The starting design is a 122-residue nanobody that sits against thioredoxin, a small redox protein, mostly on its surface loops. All structures and outcomes here are computed predictions, not measurements, and real binding may differ.

Target sequence: MMVNEIKNSQQFEQQVLNSANPVFVDFWAECCGPCRSVSPVVEELSTEYDGKVDFVKINVDENGELAQKYSVFSIPTITIFKNGEVVSQKVGASTKESFKTMIDSALS

Starting nanobody: QVQLVESGGGSVQAGGSLRLSCAASGSLLNFYIMGWYRQAPGKQRELVAAIFDDGDTRYADFVKGRFTISRDNAKNTVYLQMNSLKPEDTAVYYCKADVRGEYDPSYLEFYWGQGTQVTVSS

Residues are numbered sequentially along each chain, not by an antibody scheme. The nanobody's CDR3 loop lies along the target, with Ser106, Leu108 and Phe110 making backbone-to-backbone hydrogen bonds to target Ala93, Ile75 and Phe73, respectively. Binder Ile33 and Phe52 rest on target Cys31, while binder Tyr37, Lys96 and Trp112 gather around target Asp61. Each step edits the best nanobody so far, called the parent.

What do I33L and L108I do together? Ile33, in CDR1, touches target Cys31, and Leu108, in CDR3, lies against target Cys32.

Result: The variant is predicted to bind far more tightly and becomes the parent. Leu33 still meets Cys31, while Ile108 keeps the old contacts and adds packing against target Pro34 and Ile75. Binder Arg45 gains a hydrogen bond to the backbone of target Asp61. Both edits only move a branch in the side chain, suggesting a better shape fit, but this step cannot say which is responsible.

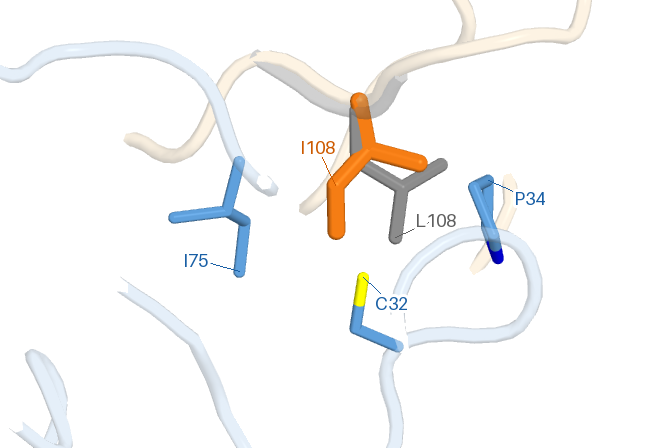
L108I beside target Cys32, Pro34 and Ile75, with the old side chain in gray, the new one in orange and target residues in blue. The close-ups each come from a single predicted structure, whose polar contacts are dashed; the text follows the consensus of the predictions, so the two can differ.

How does the binder respond to K96S with S106D? Both are in CDR3, where Lys96 forms a salt bridge with target Asp61 and Ser106 nestles against target Gly92 and Ala93.

Result: Computed binding goes down sharply, and the variant cannot be placed reliably on the target. Serine cannot supply the salt bridge, and aspartate brings a charge to a close, uncharged contact. Either could be the cause.

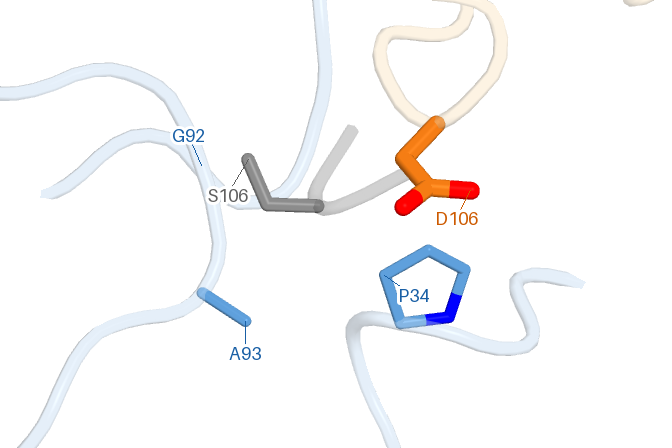
S106D near target Pro34, Gly92 and Ala93, with the variant laid onto the parent's pose.

What about S106F with Y107D? Ser106 adjoins target Gly92 and Ala93, and its CDR3 neighbour Tyr107 leans on target Ser74 and Val91.

Result: This is a large predicted loss, with no dependable model of the complex. Phenylalanine may crowd the serine's spot, while aspartate replaces a broad packing surface with a short, charged group.

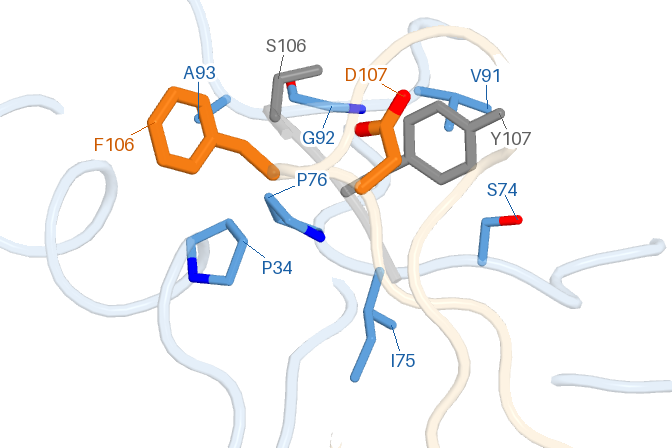
S106F and Y107D, superimposed on the parent's pose, near target Ser74, Val91, Gly92 and Ala93.

What follows from P105Y and F110L in CDR3? Pro105 only grazes target Pro34, whereas Phe110 fits among target Val60, Val72, Phe73, Ser74 and Ile75.

Result: Computed binding is about the same, and the parent stays. Tyr105 remains at the fringe. Leu110 keeps the backbone bond but packs against only Phe73 and Ile75. A smaller hydrophobic residue may suffice at 110, unless the edits offset each other.

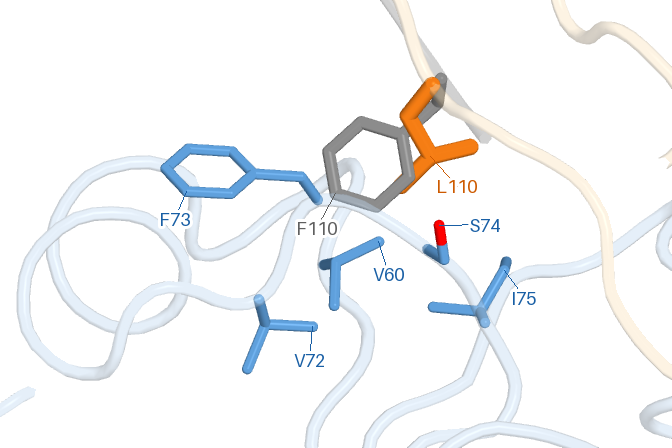
F110L among target Val60, Val72, Phe73, Ser74 and Ile75.

What does Y107L do on its own? The parent's tyrosine spans target Ser74 and Val91.

Result: The edit is expected to reduce affinity greatly. Leu107 touches Ser74 but misses Val91, and binder Ser106 loses its packing against target Gly92. The ring's reach probably helps seat this stretch of the loop.

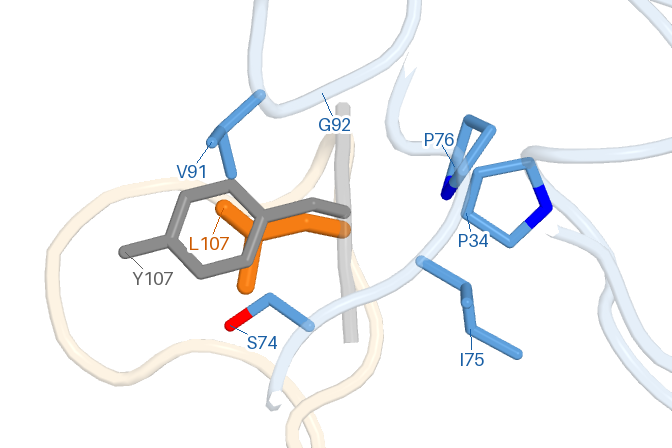
Y107L with nearby target residues, including Ser74, Val91 and Gly92.

How do S106V and F110G fare? Ser106 meets target Gly92 and Ala93, and Phe110 covers target Val60 and the stretch from Val72 to Ile75.

Result: This variant is expected to be a much weaker binder, and its position is uncertain. Glycine leaves no side chain to cover a largely hydrophobic patch and may loosen the loop. The branched valine could also fit poorly.

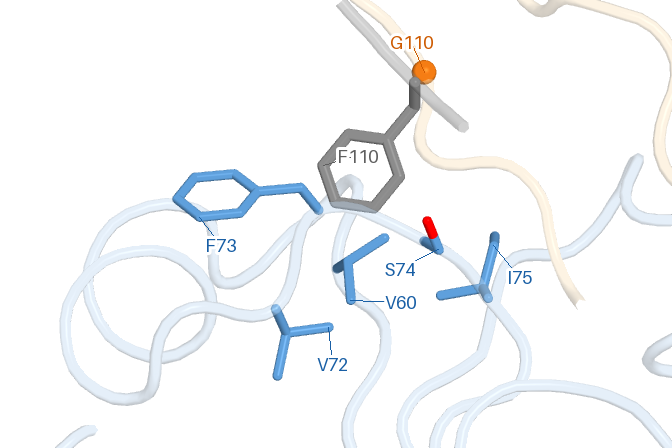
F110G, overlaid on the parent's pose, beside target Val60 and Val72 through Ile75.

What happens with I108F? Ile108 packs against target Cys32, Pro34 and Ile75.

Result: Computed binding falls steeply. Phe108 retains the backbone bond and the Cys32 and Pro34 contacts, but no longer packs against Ile75. Binder Arg45 also loses its bond to target Asp61, suggesting that the rigid ring shifts how the nanobody sits.

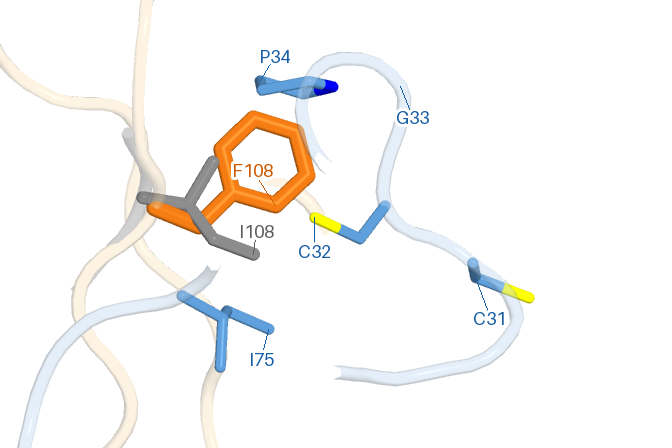
I108F beside target Cys31, Cys32, Gly33, Pro34 and Ile75.

And Y107F combined with I108T? Tyr107 contacts target Ser74 and Val91, while Ile108 contacts target Cys32, Pro34 and Ile75.

Result: The pair gives a large predicted loss. Phe107 keeps the tyrosine's partners. Thr108 holds the backbone bond but packs only against Pro34, and binder Arg45's hydrogen bond disappears. The smaller, more polar threonine is a plausible cause, though the missing tyrosine hydroxyl could matter too.

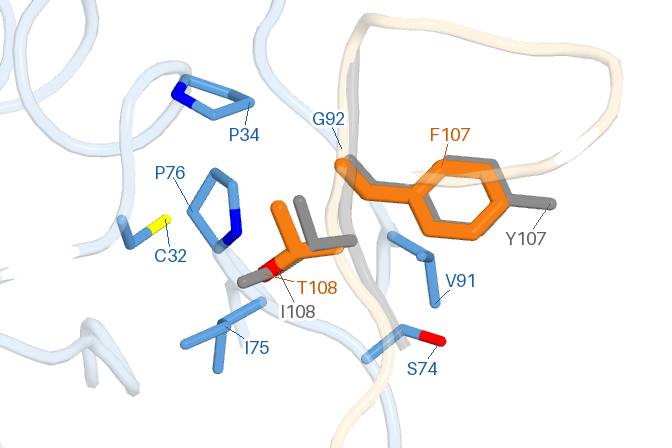
Y107F and I108T near target Cys32, Pro34, Ser74, Ile75 and Val91.

Where do E109K and F110Y lead? Glu109, in CDR3, brushes target Phe73 and Ser74, and Phe110 occupies the patch around target Val60 and Val72.

Result: The variant is predicted to bind more weakly. Lys109 stays peripheral. Tyr110 keeps most contacts but trades packing against Val72 for a hydrogen bond to its backbone. That bond may not repay the cost of taking a hydroxyl out of water, or the charge reversal at 109 may be unfavorable.

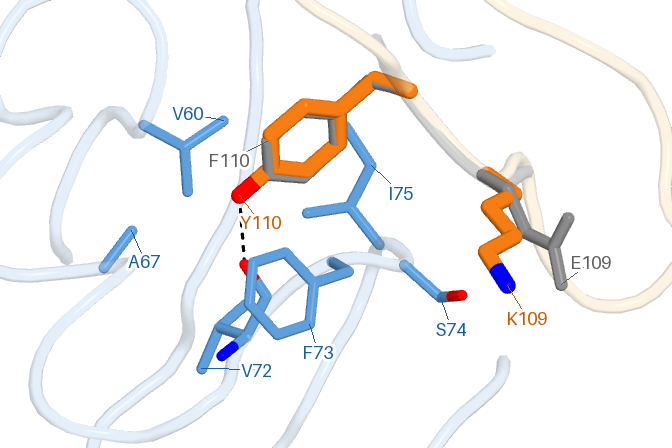
F110Y and E109K with target Val60, Ala67 and Val72 through Ile75.

What is the effect of I108W? The isoleucine sits between target Cys32, Pro34 and Ile75.

Result: Tryptophan is expected to reduce affinity substantially, and no clear binding arrangement emerges. Its double ring is probably too bulky for this site.

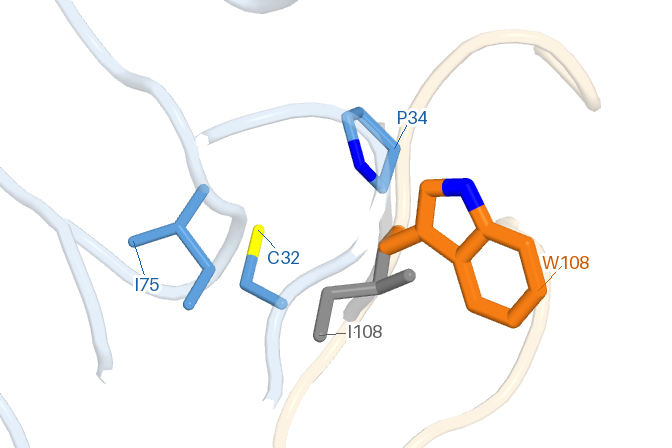
I108W, placed on the parent's pose, beside target Cys32, Pro34 and Ile75.

How do S106R and I108R play out? Ser106 lies against target Gly92 and Ala93, and Ile108 against target Cys32, Pro34 and Ile75.

Result: Computed binding goes far down, and the modelled placement is unreliable. Both sites are largely nonpolar, so long, charged side chains likely find little to compensate for leaving water.

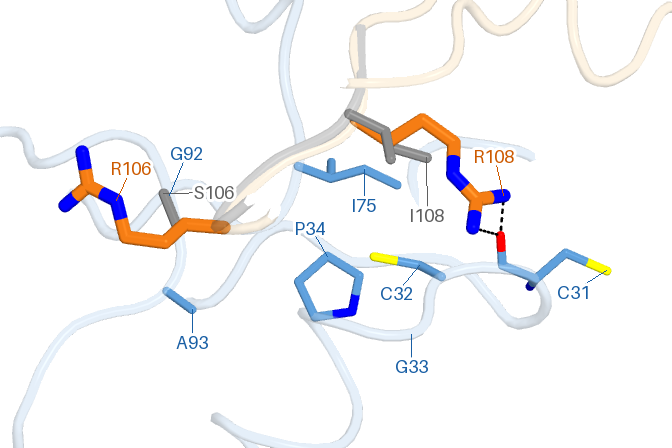
I108R and S106R near target Cys32, Pro34, Ile75, Gly92 and Ala93.

What does Y107N change? It replaces the ring resting on target Ser74 and Val91 with an amide.

Result: The nanobody is predicted to bind much more weakly, with no trustworthy contacts to inspect. Like leucine, asparagine probably lacks the reach, and its polarity is a poor match for Val91.

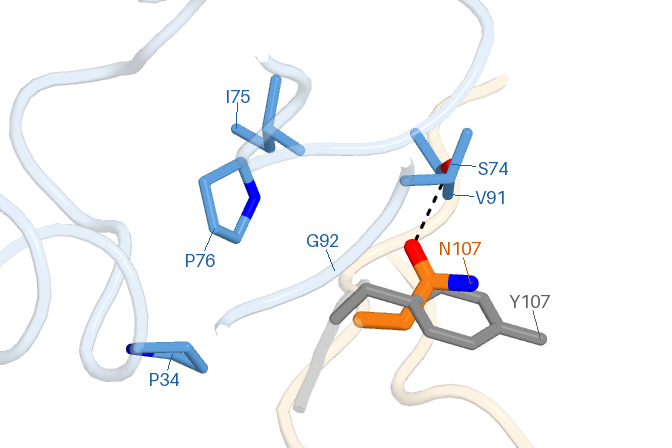
Y107N with surrounding target residues, including Ser74, Pro76 and Val91.

What comes of Y107M with I108V? Tyr107 covers target Ser74 and Val91, and Ile108 meets target Cys32, Pro34 and Ile75.

Result: The predicted loss is large. Met107 only skims the surface. Val108 keeps the backbone bond but packs against Pro34 alone, and binder Arg45 loses its hydrogen bond. Both replacements are hydrophobic, so size and shape appear to matter as well.

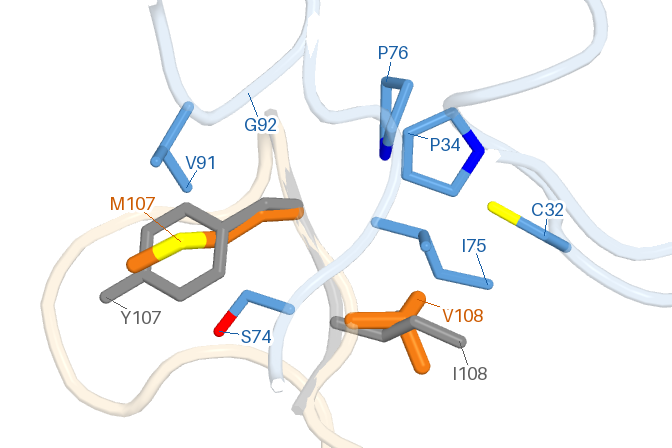
I108V and Y107M beside target Cys32, Pro34, Ser74, Ile75 and Val91.

How does I108Y compare with the parent, whose isoleucine touches target Cys32, Pro34 and Ile75?

Result: It is expected to be a weaker binder. Tyr108 keeps Cys32, Pro34 and the backbone bond, while the Ile75 packing and binder Arg45's hydrogen bond are lost. A ring again seems awkward here, though the contacts do not explain why tyrosine costs less than phenylalanine.

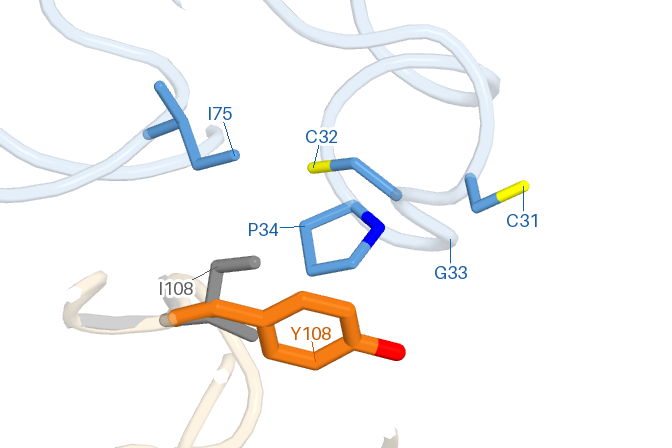
I108Y next to target Cys31, Cys32, Gly33, Pro34 and Ile75.

What about I108L, which restores the starting residue while keeping Leu33? The outgoing isoleucine contacts target Cys32, Pro34 and Ile75.

Result: Computed binding goes up, and this becomes the parent. Leu108 packs against Cys32 and Pro34 and keeps the backbone bond to Ile75, while binder Tyr32 gains a hydrogen bond to the backbone of target Gly33. Packing against Ile75 therefore seems dispensable, and leucine may let CDR1 settle more favorably. The first step's predicted gain can now be traced to I33L.

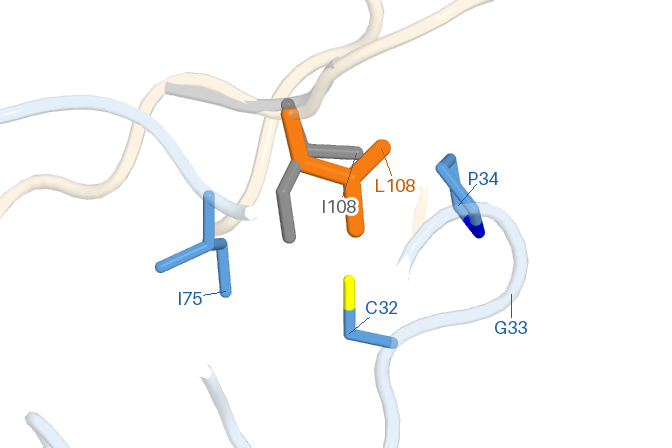
I108L beside target Cys32, Gly33, Pro34 and Ile75.

What do L33F and Y107W do to this parent? Leu33 touches target Cys31, and Tyr107 touches target Ser74 and Val91.

Result: Together they are expected to reduce affinity sharply. Both new residues keep those partners, but binder Arg45 loses its bond to target Asp61. Extra bulk at either position may nudge the nanobody out of place.

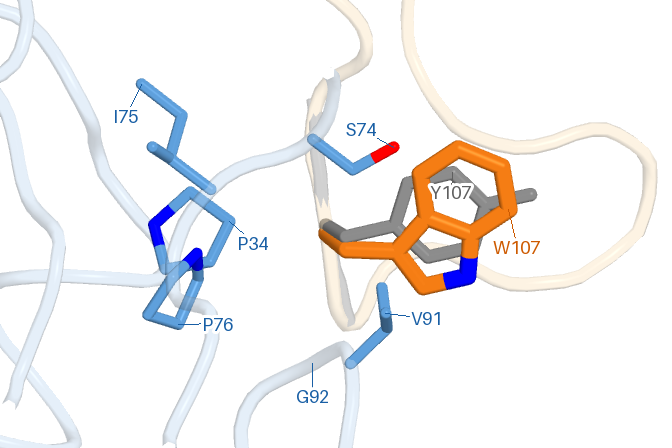
Y107W among target residues including Pro34, Ser74 and Val91.

How does L33I with Y107L turn out? The edits again replace the side chains facing target Cys31, Ser74 and Val91.

Result: The variant is predicted to bind far more weakly, and where it sits is unresolved. This fits the earlier comparisons, which favored leucine over isoleucine at 33 and tyrosine over leucine at 107, so both edits probably contribute.

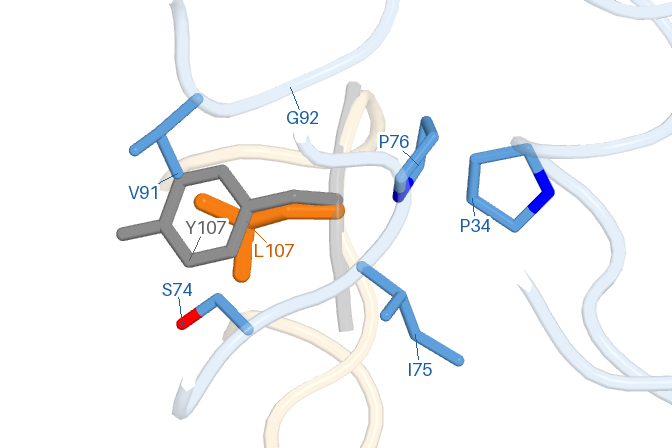
Y107L near target Pro34, Ser74, Pro76 and Val91.

What happens with P105K and L108A? Pro105 lightly touches target Pro34, while Leu108 packs against both that residue and target Cys32.

Result: Computed binding drops greatly, without a convincing bound structure. Alanine is probably too short to fill the leucine's space, although losing the proline's rigidity or adding a charge could also play a part.

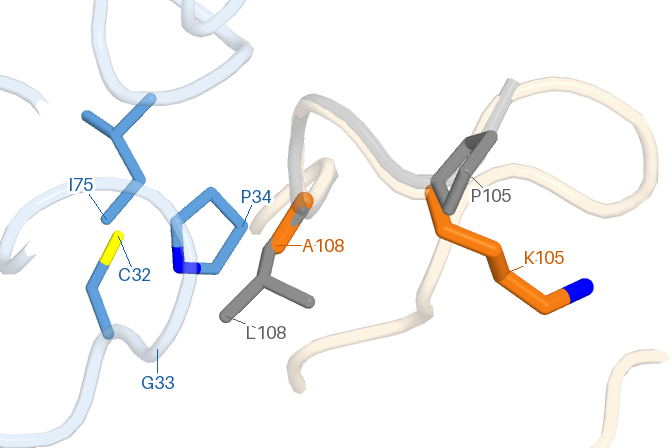
L108A and P105K with target Cys32, Gly33, Pro34 and Ile75.

The best design overall is the parent produced by I108L. It differs from the start only by I33L, has a confidently modelled interface, and is predicted to bind far more tightly. Either residue at 33 touches target Cys31, so the benefit may be indirect: binder Tyr32 and Arg45 now hydrogen-bond to the target's backbone, and Gln44 reaches the backbone of target Glu62 as well as Lys7.

Final nanobody: QVQLVESGGGSVQAGGSLRLSCAASGSLLNFYLMGWYRQAPGKQRELVAAIFDDGDTRYADFVKGRFTISRDNAKNTVYLQMNSLKPEDTAVYYCKADVRGEYDPSYLEFYWGQGTQVTVSS

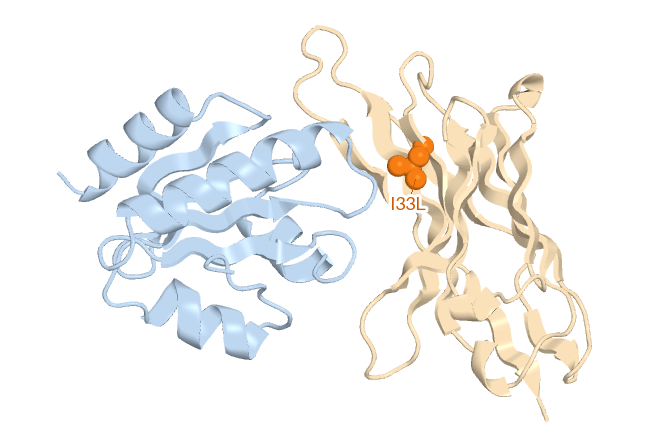
The final complex, with thioredoxin in pale blue, the nanobody in pale orange and the I33L side chain as orange spheres.

Against this target, the predictions favor a CDR3 that bonds backbone to backbone through positions 106, 108 and 110, with well-fitted side chains alongside. Leucine does best at 108, against target Cys32 and Pro34, and at 33, against target Cys31. Position 107 favors tyrosine, reaching from target Ser74 to Val91. Position 110 appears to need a hydrophobic side chain, phenylalanine or perhaps leucine, while peripheral 105 seems to accept tyrosine. The small Ser106 and the Lys96 salt bridge to target Asp61 are sensible to keep, though neither was edited alone.

The predictions argue against aromatic rings at 108 and non-aromatic replacements at 107. With less certainty, because those edits came in pairs, they also discourage small or charged residues at 108, bulk or charge at 106, and glycine at 110.